Client: The target is an N-acetyltransferase from Actinomycetes.

Target sequence: MTDDNRTNDPAANGDRDRDENETPVRDDNRAIPGDREIEVRDELENNRFALVVDEEYAGFAYYEKFTGMRDFTHTEIEGAFEGQGLSKILIKEALDQAIIAGDEIVATCPAVRRFIRKNPEYRDRVRVNE

Starting minibinder: SRITRETKKLFDLLAEAYANIMAAKGPEAIKLLARWKSVESDTKRILKMYEEEMKAAKGKEDKEDIENRIIIYIQTLQGELEKAIAKAKALQ

Structure prediction before any mutation:
């Protein structure tokens, strides 16, 4: 059986380097790559991880949390922050924090499923139907 | 049905875990009880979610997706209870 691995691991090298090399073109609400402060916060009270760029909410990874697990259900990036590779940062950090918290991962969200497919080191932490 | 079978197993494990935790001693048993209460609360939430989503389901494929996801949730809670039972027995 051939694994469908057509999508290589692009997060290792290329996509992030491309974003870092972009020259700012203007200040029209489009986020400018570079020395931005990026943080991903686990907002348990709202069942979401929040992506924060320079103290602004830029996106969310929503989840359902039960004892021992998180099911990532929906992911969004705010329009002004789209097209900058921020979704990958949000999803990776959210998965890493959930795993450190001791949770198994369920991936209902298509964006999270796609990320795991491209980053198969996470597969051992993903719960599947027996 | 598979949902019925998995749900029955979950309730059986809830009862077994509770009995073993109440027979255990010390502060670790208190932590196990807190985790047991979390699982009990989650069980109620999951079953309510299942009922509501099945009422809103649109067709066979949607129902199968709901059932598969709910079974994953149930089985994860079963695993938590199995671990709690093992720990509680070690504290007795």

All structures and effects here are computed predictions, with nothing measured in a lab.

Rate A15P against the starting design, our reference. Ala15, in the binder's first helix, has no steady contact with the target.

Consultant: Neutral, by the prediction, so the reference stays. Pro15 makes no steady contact either. Proline usually strains a helix, but this one probably lies too far from the interface to disturb it.

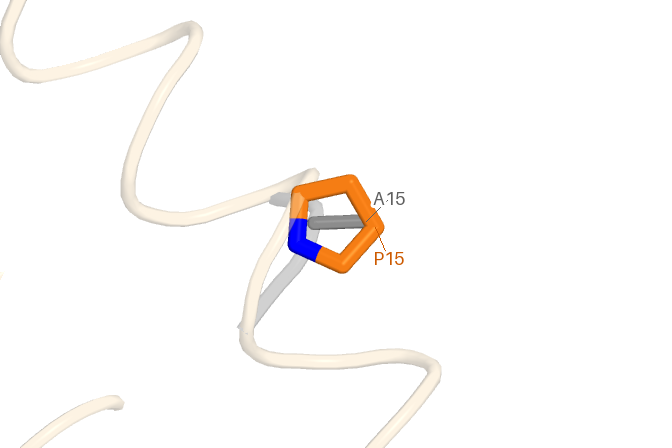
A15P, with no target residue near enough to draw; close-ups show old side chains in gray, new ones in orange and target residues in blue. Here and below, any dashes link polar atoms that lie close in one sampled model; the description keeps to bonds found in a majority of the models.

Client: Is R45K/I72V predicted to bind less or more avidly than the reference? In the binder's second helix, Arg45 hydrogen-bonds to the backbone of target Lys65 and lies against Phe66. In the third, Ile72 meets target Val106 and Asn129.

Consultant: About equally avidly, as modelled, and neither mutation is kept. Lys45 loses the hydrogen bond and only grazes Phe66. Val72 holds its contacts and adds target Arg127, while binder Arg69 reaches target Thr108. These gains may offset the loss.

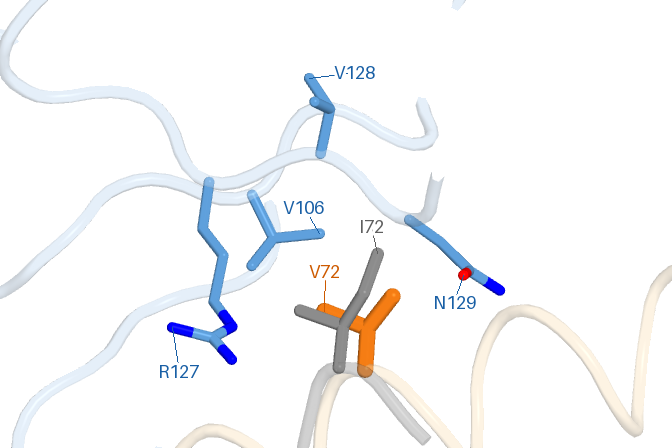
I72V beside target Val106, Arg127, Val128 and Asn129.

Client: Is R45L/I72V, at those same positions, likely to hurt the interaction?

Consultant: Yes, the predicted damage is large, and no reliable binding arrangement emerges. Since Val72 is tolerated alongside Lys45, leucine is the likely cause. Position 45 sits near target Glu64 and seems to need a long, positively charged side chain.

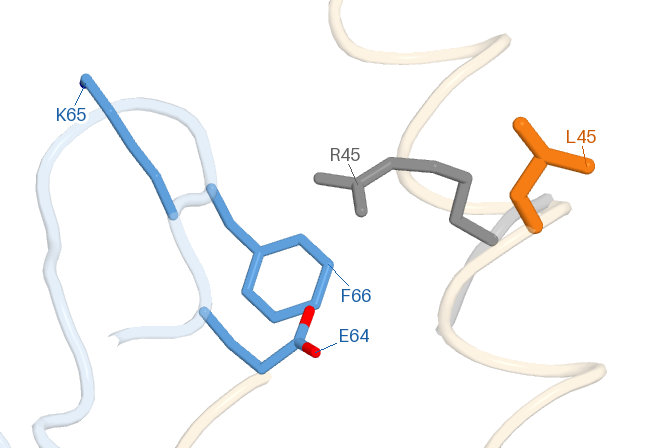
R45L overlaid on the reference pose, near target Glu64, Lys65 and Phe66.

Client: If the binder carried R2Q/D42P, would predicted binding get stronger? Arg2, in the first helix, hydrogen-bonds to target Asn129. Asp42, in the second, touches target Phe66 and hydrogen-bonds to Thr67's backbone and side chain.

Consultant: No, it is predicted to weaken greatly, leaving the binder's placement uncertain. Proline cannot reproduce those hydrogen bonds and may bend a contact helix, although Gln2 could share the blame.

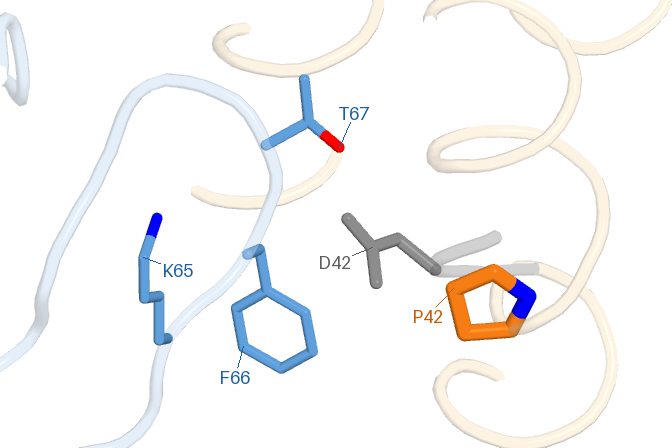
D42P overlaid on the reference pose, near target Lys65, Phe66 and Thr67.

Client: With I46M, would the modelled complex be more or less stable? Ile46, in the binder's second helix, rests against target Phe66.

Consultant: Much less stable in the prediction, with no convincing docked structure. Methionine is also hydrophobic, so shape probably matters: compact, branched isoleucine may fit against the ring better than a longer side chain.

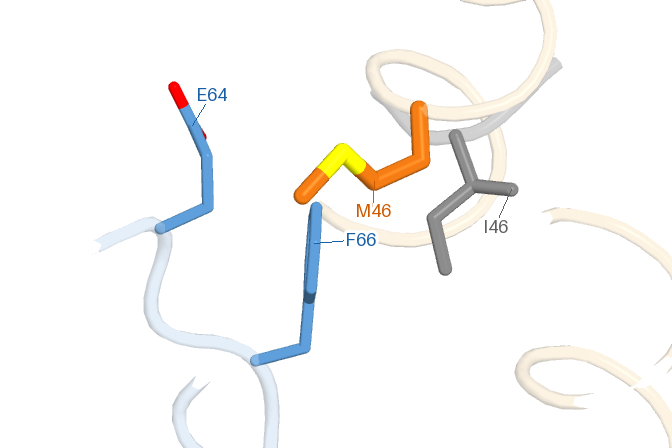
I46M overlaid on the reference pose, near target Glu64 and Phe66.

Client: Rate R2I/T76V. Binder Arg2 bonds to target Asn129, and Thr76, in the third helix, touches target Met69.

Consultant: Very harmful, as computed, and the docking becomes unreliable. Isoleucine cannot make arginine's hydrogen bond, while valine replaces threonine's hydroxyl with a methyl group. Both designs that change Arg2 fare badly, but each carries another mutation, so the cause remains open.

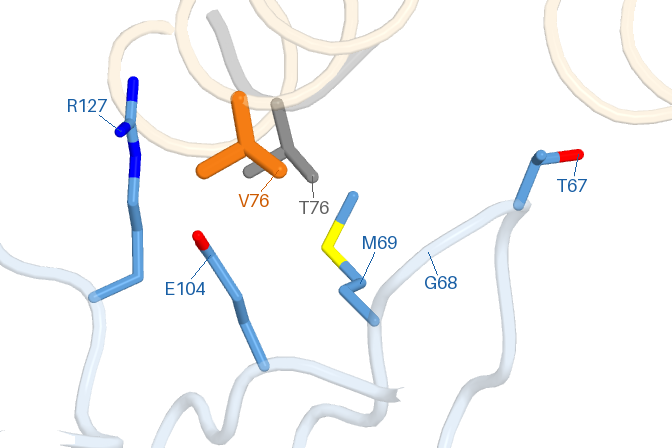
T76V overlaid on the reference pose, near target Thr67, Gly68, Met69, Glu104 and Arg127.

Client: Is E80K expected to bind less or more avidly? Glu80, in the binder's third helix, lies against the target loop at Thr67 and Gly68.

Consultant: Far less avidly, according to the prediction. The binder shifts, and Lys80 touches Gly68 but not Thr67. A long, positively charged side chain seems poorly suited to this spot beside the loop.

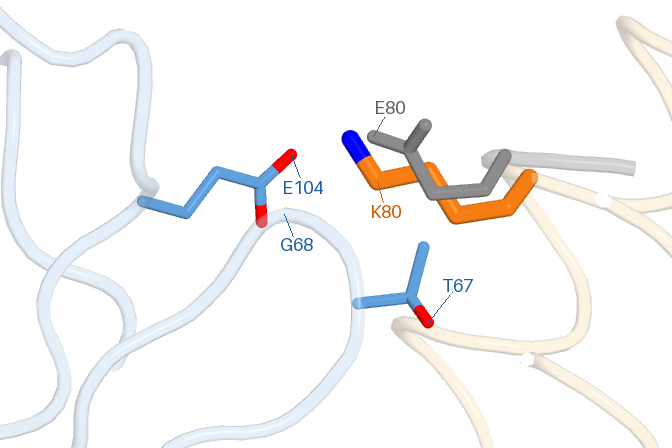
E80K with target Thr67, Gly68 and Glu104.

Client: Is V39I/E80L likely to hurt the interaction? Val39, in the binder's second helix, touches target Thr67, which Glu80 contacts along with Gly68.

Consultant: No, it is predicted to help, and this design becomes the reference. Ile39 and Leu80 both meet Thr67, though the Gly68 contact goes. Binder Arg69 also gains target Thr108, and binder Thr76 gains target Glu104. Hydrophobic side chains may enclose Thr67's methyl group more snugly, but neither mutation can take the credit alone.

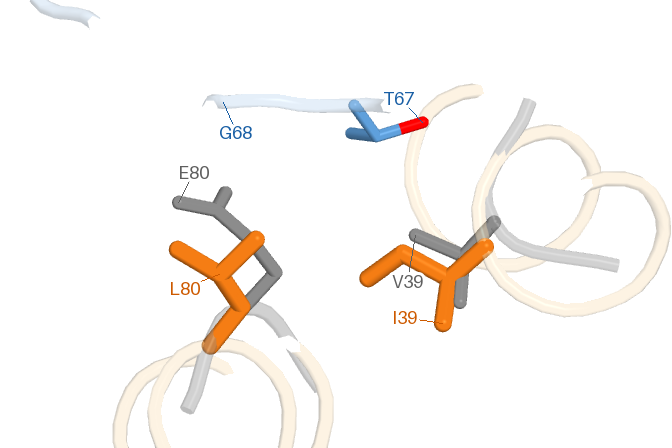
V39I/E80L beside target Thr67 and Gly68.

Client: If this reference carried I72V alone, would computed binding get stronger? Binder Ile72 sits against target Val106 and Asn129.

Consultant: No, predicted binding stays about the same, so Ile72 remains. Valine reaches both residues, suggesting that isoleucine's extra carbon matters little here.

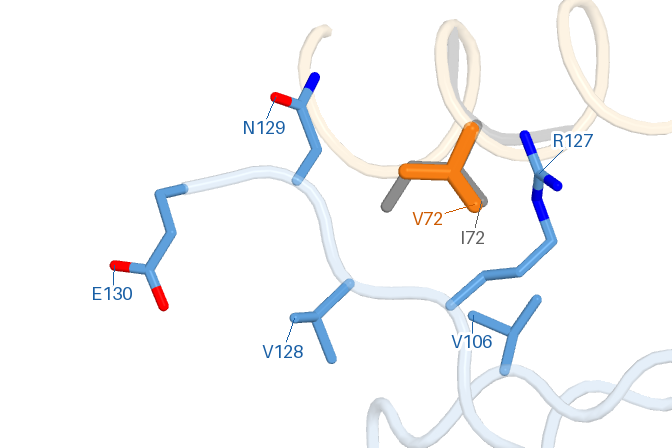
I72V with target Val106, Arg127, Val128, Asn129 and Glu130.

Client: With I46Y/L77T, would the predicted complex be more or less stable? Binder Ile46 touches target Phe66, and Leu77, in the third helix, now touches target Met69.

Consultant: Far less stable, as modelled. Tyr46 still meets Phe66, but Thr77 hardly reaches Met69. Binder Ser38 loses its hydrogen bond to target Thr67, and binder Arg45 loses both its salt bridge to Glu64 and its bond to the Lys65 backbone. A new salt bridge from binder Lys83 to target Glu104 does not compensate. Tyrosine's bulk may displace the second helix, or threonine may leave Met69 poorly covered.

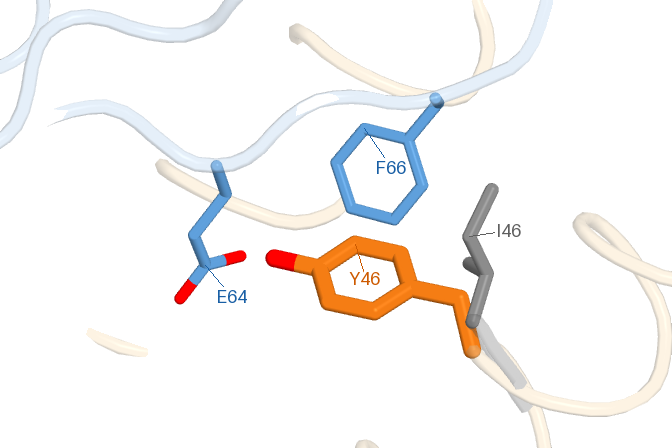
I46Y beside target Glu64 and Phe66.

Client: Rate D42G/Y73R. Binder Asp42 grips target Phe66 and Thr67. Tyr73, in the third helix, contacts target Phe66, Met69 and Asp71, and hydrogen-bonds to that aspartate.

Consultant: Severely harmful in the prediction, with no dependable complex. Glycine removes the side chain that bonds to Thr67 and can loosen a helix. Arginine might pair with Asp71, but puts charge where a ring covered hydrophobic surface. Either could explain the result.

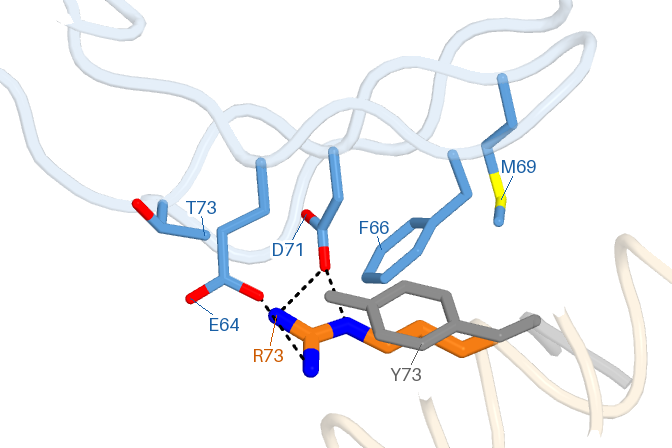
Y73R among target Glu64, Phe66, Met69, Asp71 and Thr73.

Client: Is R35T/R69Q predicted to bind less or more avidly? Arg35, in the binder's second helix, leans on target Thr67, and Arg69, in the third, on target Thr108.

Consultant: Less avidly, as computed, though the drop is milder than the previous design's. Thr35 scarcely meets Thr67, and Gln69 only brushes target Asp71, Thr73 and Thr108. Both replacements are shorter and uncharged, so arginine's reach may matter at one or both sites.

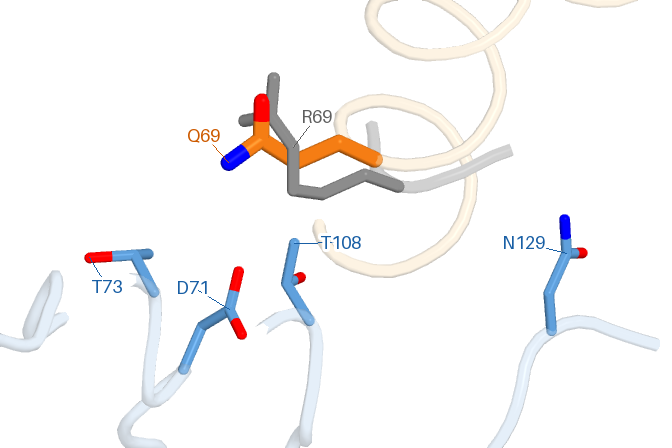
R69Q near target Asp71, Thr73, Thr108 and Asn129.

Client: Is L80K likely to hurt the interaction? Binder Leu80 rests on target Thr67.

Consultant: Yes, badly, by the prediction, and no trustworthy arrangement is found. Lysine has now fared poorly in place of both glutamate and leucine. Since glutamate is workable, the trouble may be positive charge or lysine's length rather than charge in general.

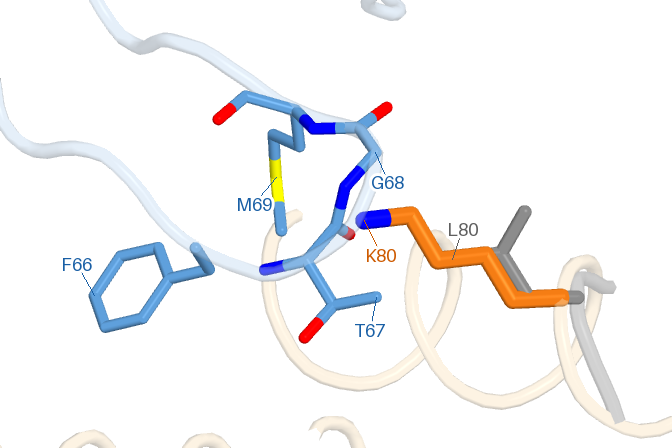
L80K overlaid on the reference pose, near target Phe66, Thr67, Gly68 and Met69.

Client: If the binder carried R35D/Y73N, would modelled binding get stronger? Arg35 touches target Thr67, while Tyr73 spans target Phe66, Met69 and Asp71.

Consultant: No, it is expected to weaken sharply. Asp35 makes only slight contact with Thr67, and binder Ser38 loses its bond there. Asn73 keeps Met69 and the hydrogen bond to Asp71, but lets go of Phe66. Binder Leu80 and Lys83 pick up target Glu104, without rescuing the design. The Asp71 bond evidently isn't enough; the missing ring, the charge reversal at 35, or both may be responsible.

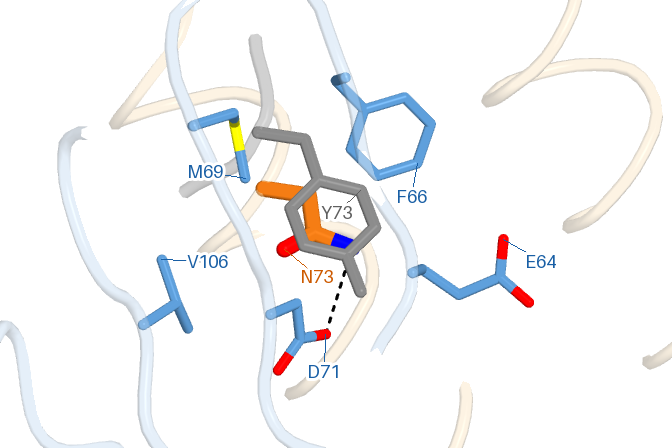
Y73N among target Glu64, Phe66, Met69, Asp71 and Val106.

Client: With D42K/L80M, would the modelled complex be more or less stable? Binder Asp42 hydrogen-bonds to target Thr67, which binder Leu80 also touches.

Consultant: Much less stable, as computed, with the binder's position unresolved. Lysine cannot accept hydrogen bonds as aspartate does, making it the likelier culprit, but methionine's own effect is unknown.

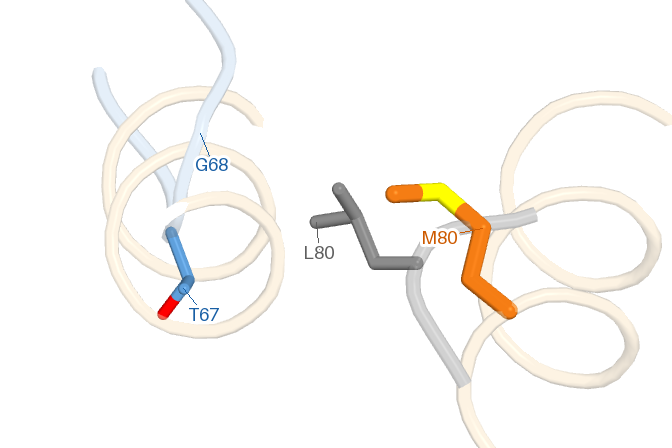
L80M overlaid on the reference pose, near target Thr67 and Gly68.

Client: Rate T76I. In the reference, binder Thr76 contacts target Met69, Glu104 and Arg127, and hydrogen-bonds to that arginine.

Consultant: Beneficial, the prediction says, so it is kept. Ile76 gives up the hydrogen bond but retains those neighbors, and binder Ile72 gains contact with Arg127. Isoleucine probably fills the space between Met69 and the carbon chains of the charged residues more fully. The earlier T76V came with R2I and on a different reference, so it doesn't rule out hydrophobic residues here.

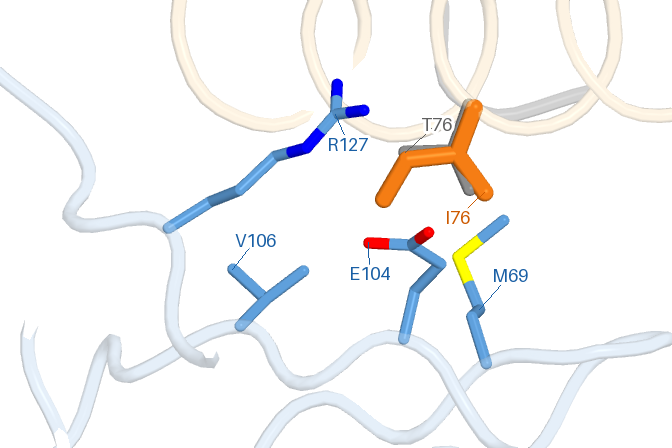
T76I among target Met69, Glu104, Val106 and Arg127.

Client: Which design is best overall?

Consultant: The one carrying V39I/T76I/E80L. Its interface is modelled with confidence, and its predicted binding is far better than the starting design's.

Final sequence: SRITRETKKLFDLLAEAYANIMAAKGPEAIKLLARWKSIESDTKRILKMYEEEMKAAKGKEDKEDIENRIIIYIQILQGLLEKAIAKAKALQ

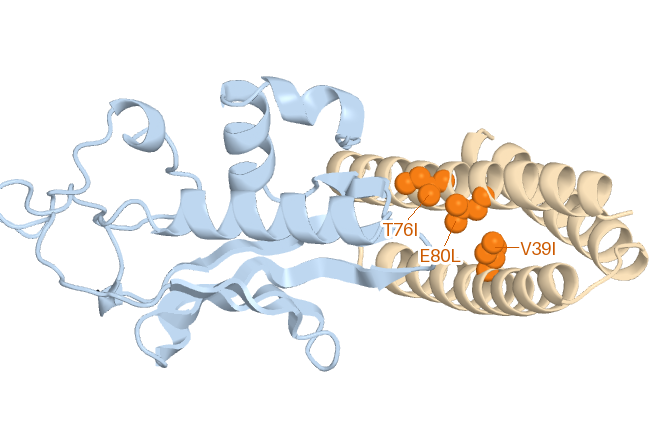
The whole final complex, with the target pale blue, the binder pale orange and side chains that differ from the start as orange spheres.

Client: What does this target want from a binder?

Consultant: The predictions favor a close fit by the second and third helices around the target's strand and loop from Glu64 to Asp71. Target Thr67 takes hydrogen bonds from binder Ser38 and Asp42, surrounded by Ile39, Leu80 and the long Arg35. Target Phe66 suits a compact, branched residue at binder position 46, supported by Met49 and the Tyr73 ring, whose hydroxyl also reaches target Asp71. Position 45 favors a long, positive side chain near target Glu64.

Target Met69 favors hydrophobic cover from binder Ile76 and Leu77. Alongside, either isoleucine or valine serves at binder position 72 against target Val106, and binder Arg69 reaches target Thr108.

The clearest things to avoid in the binder are lysine at 80, methionine at 46 and leucine at 45. Replacing Asp42 or Tyr73, or shortening Arg35, Arg69 or Leu77, also looks risky, though that evidence comes only from paired mutations. The same caution applies to Arg2, even though it makes no steady contact in the final model.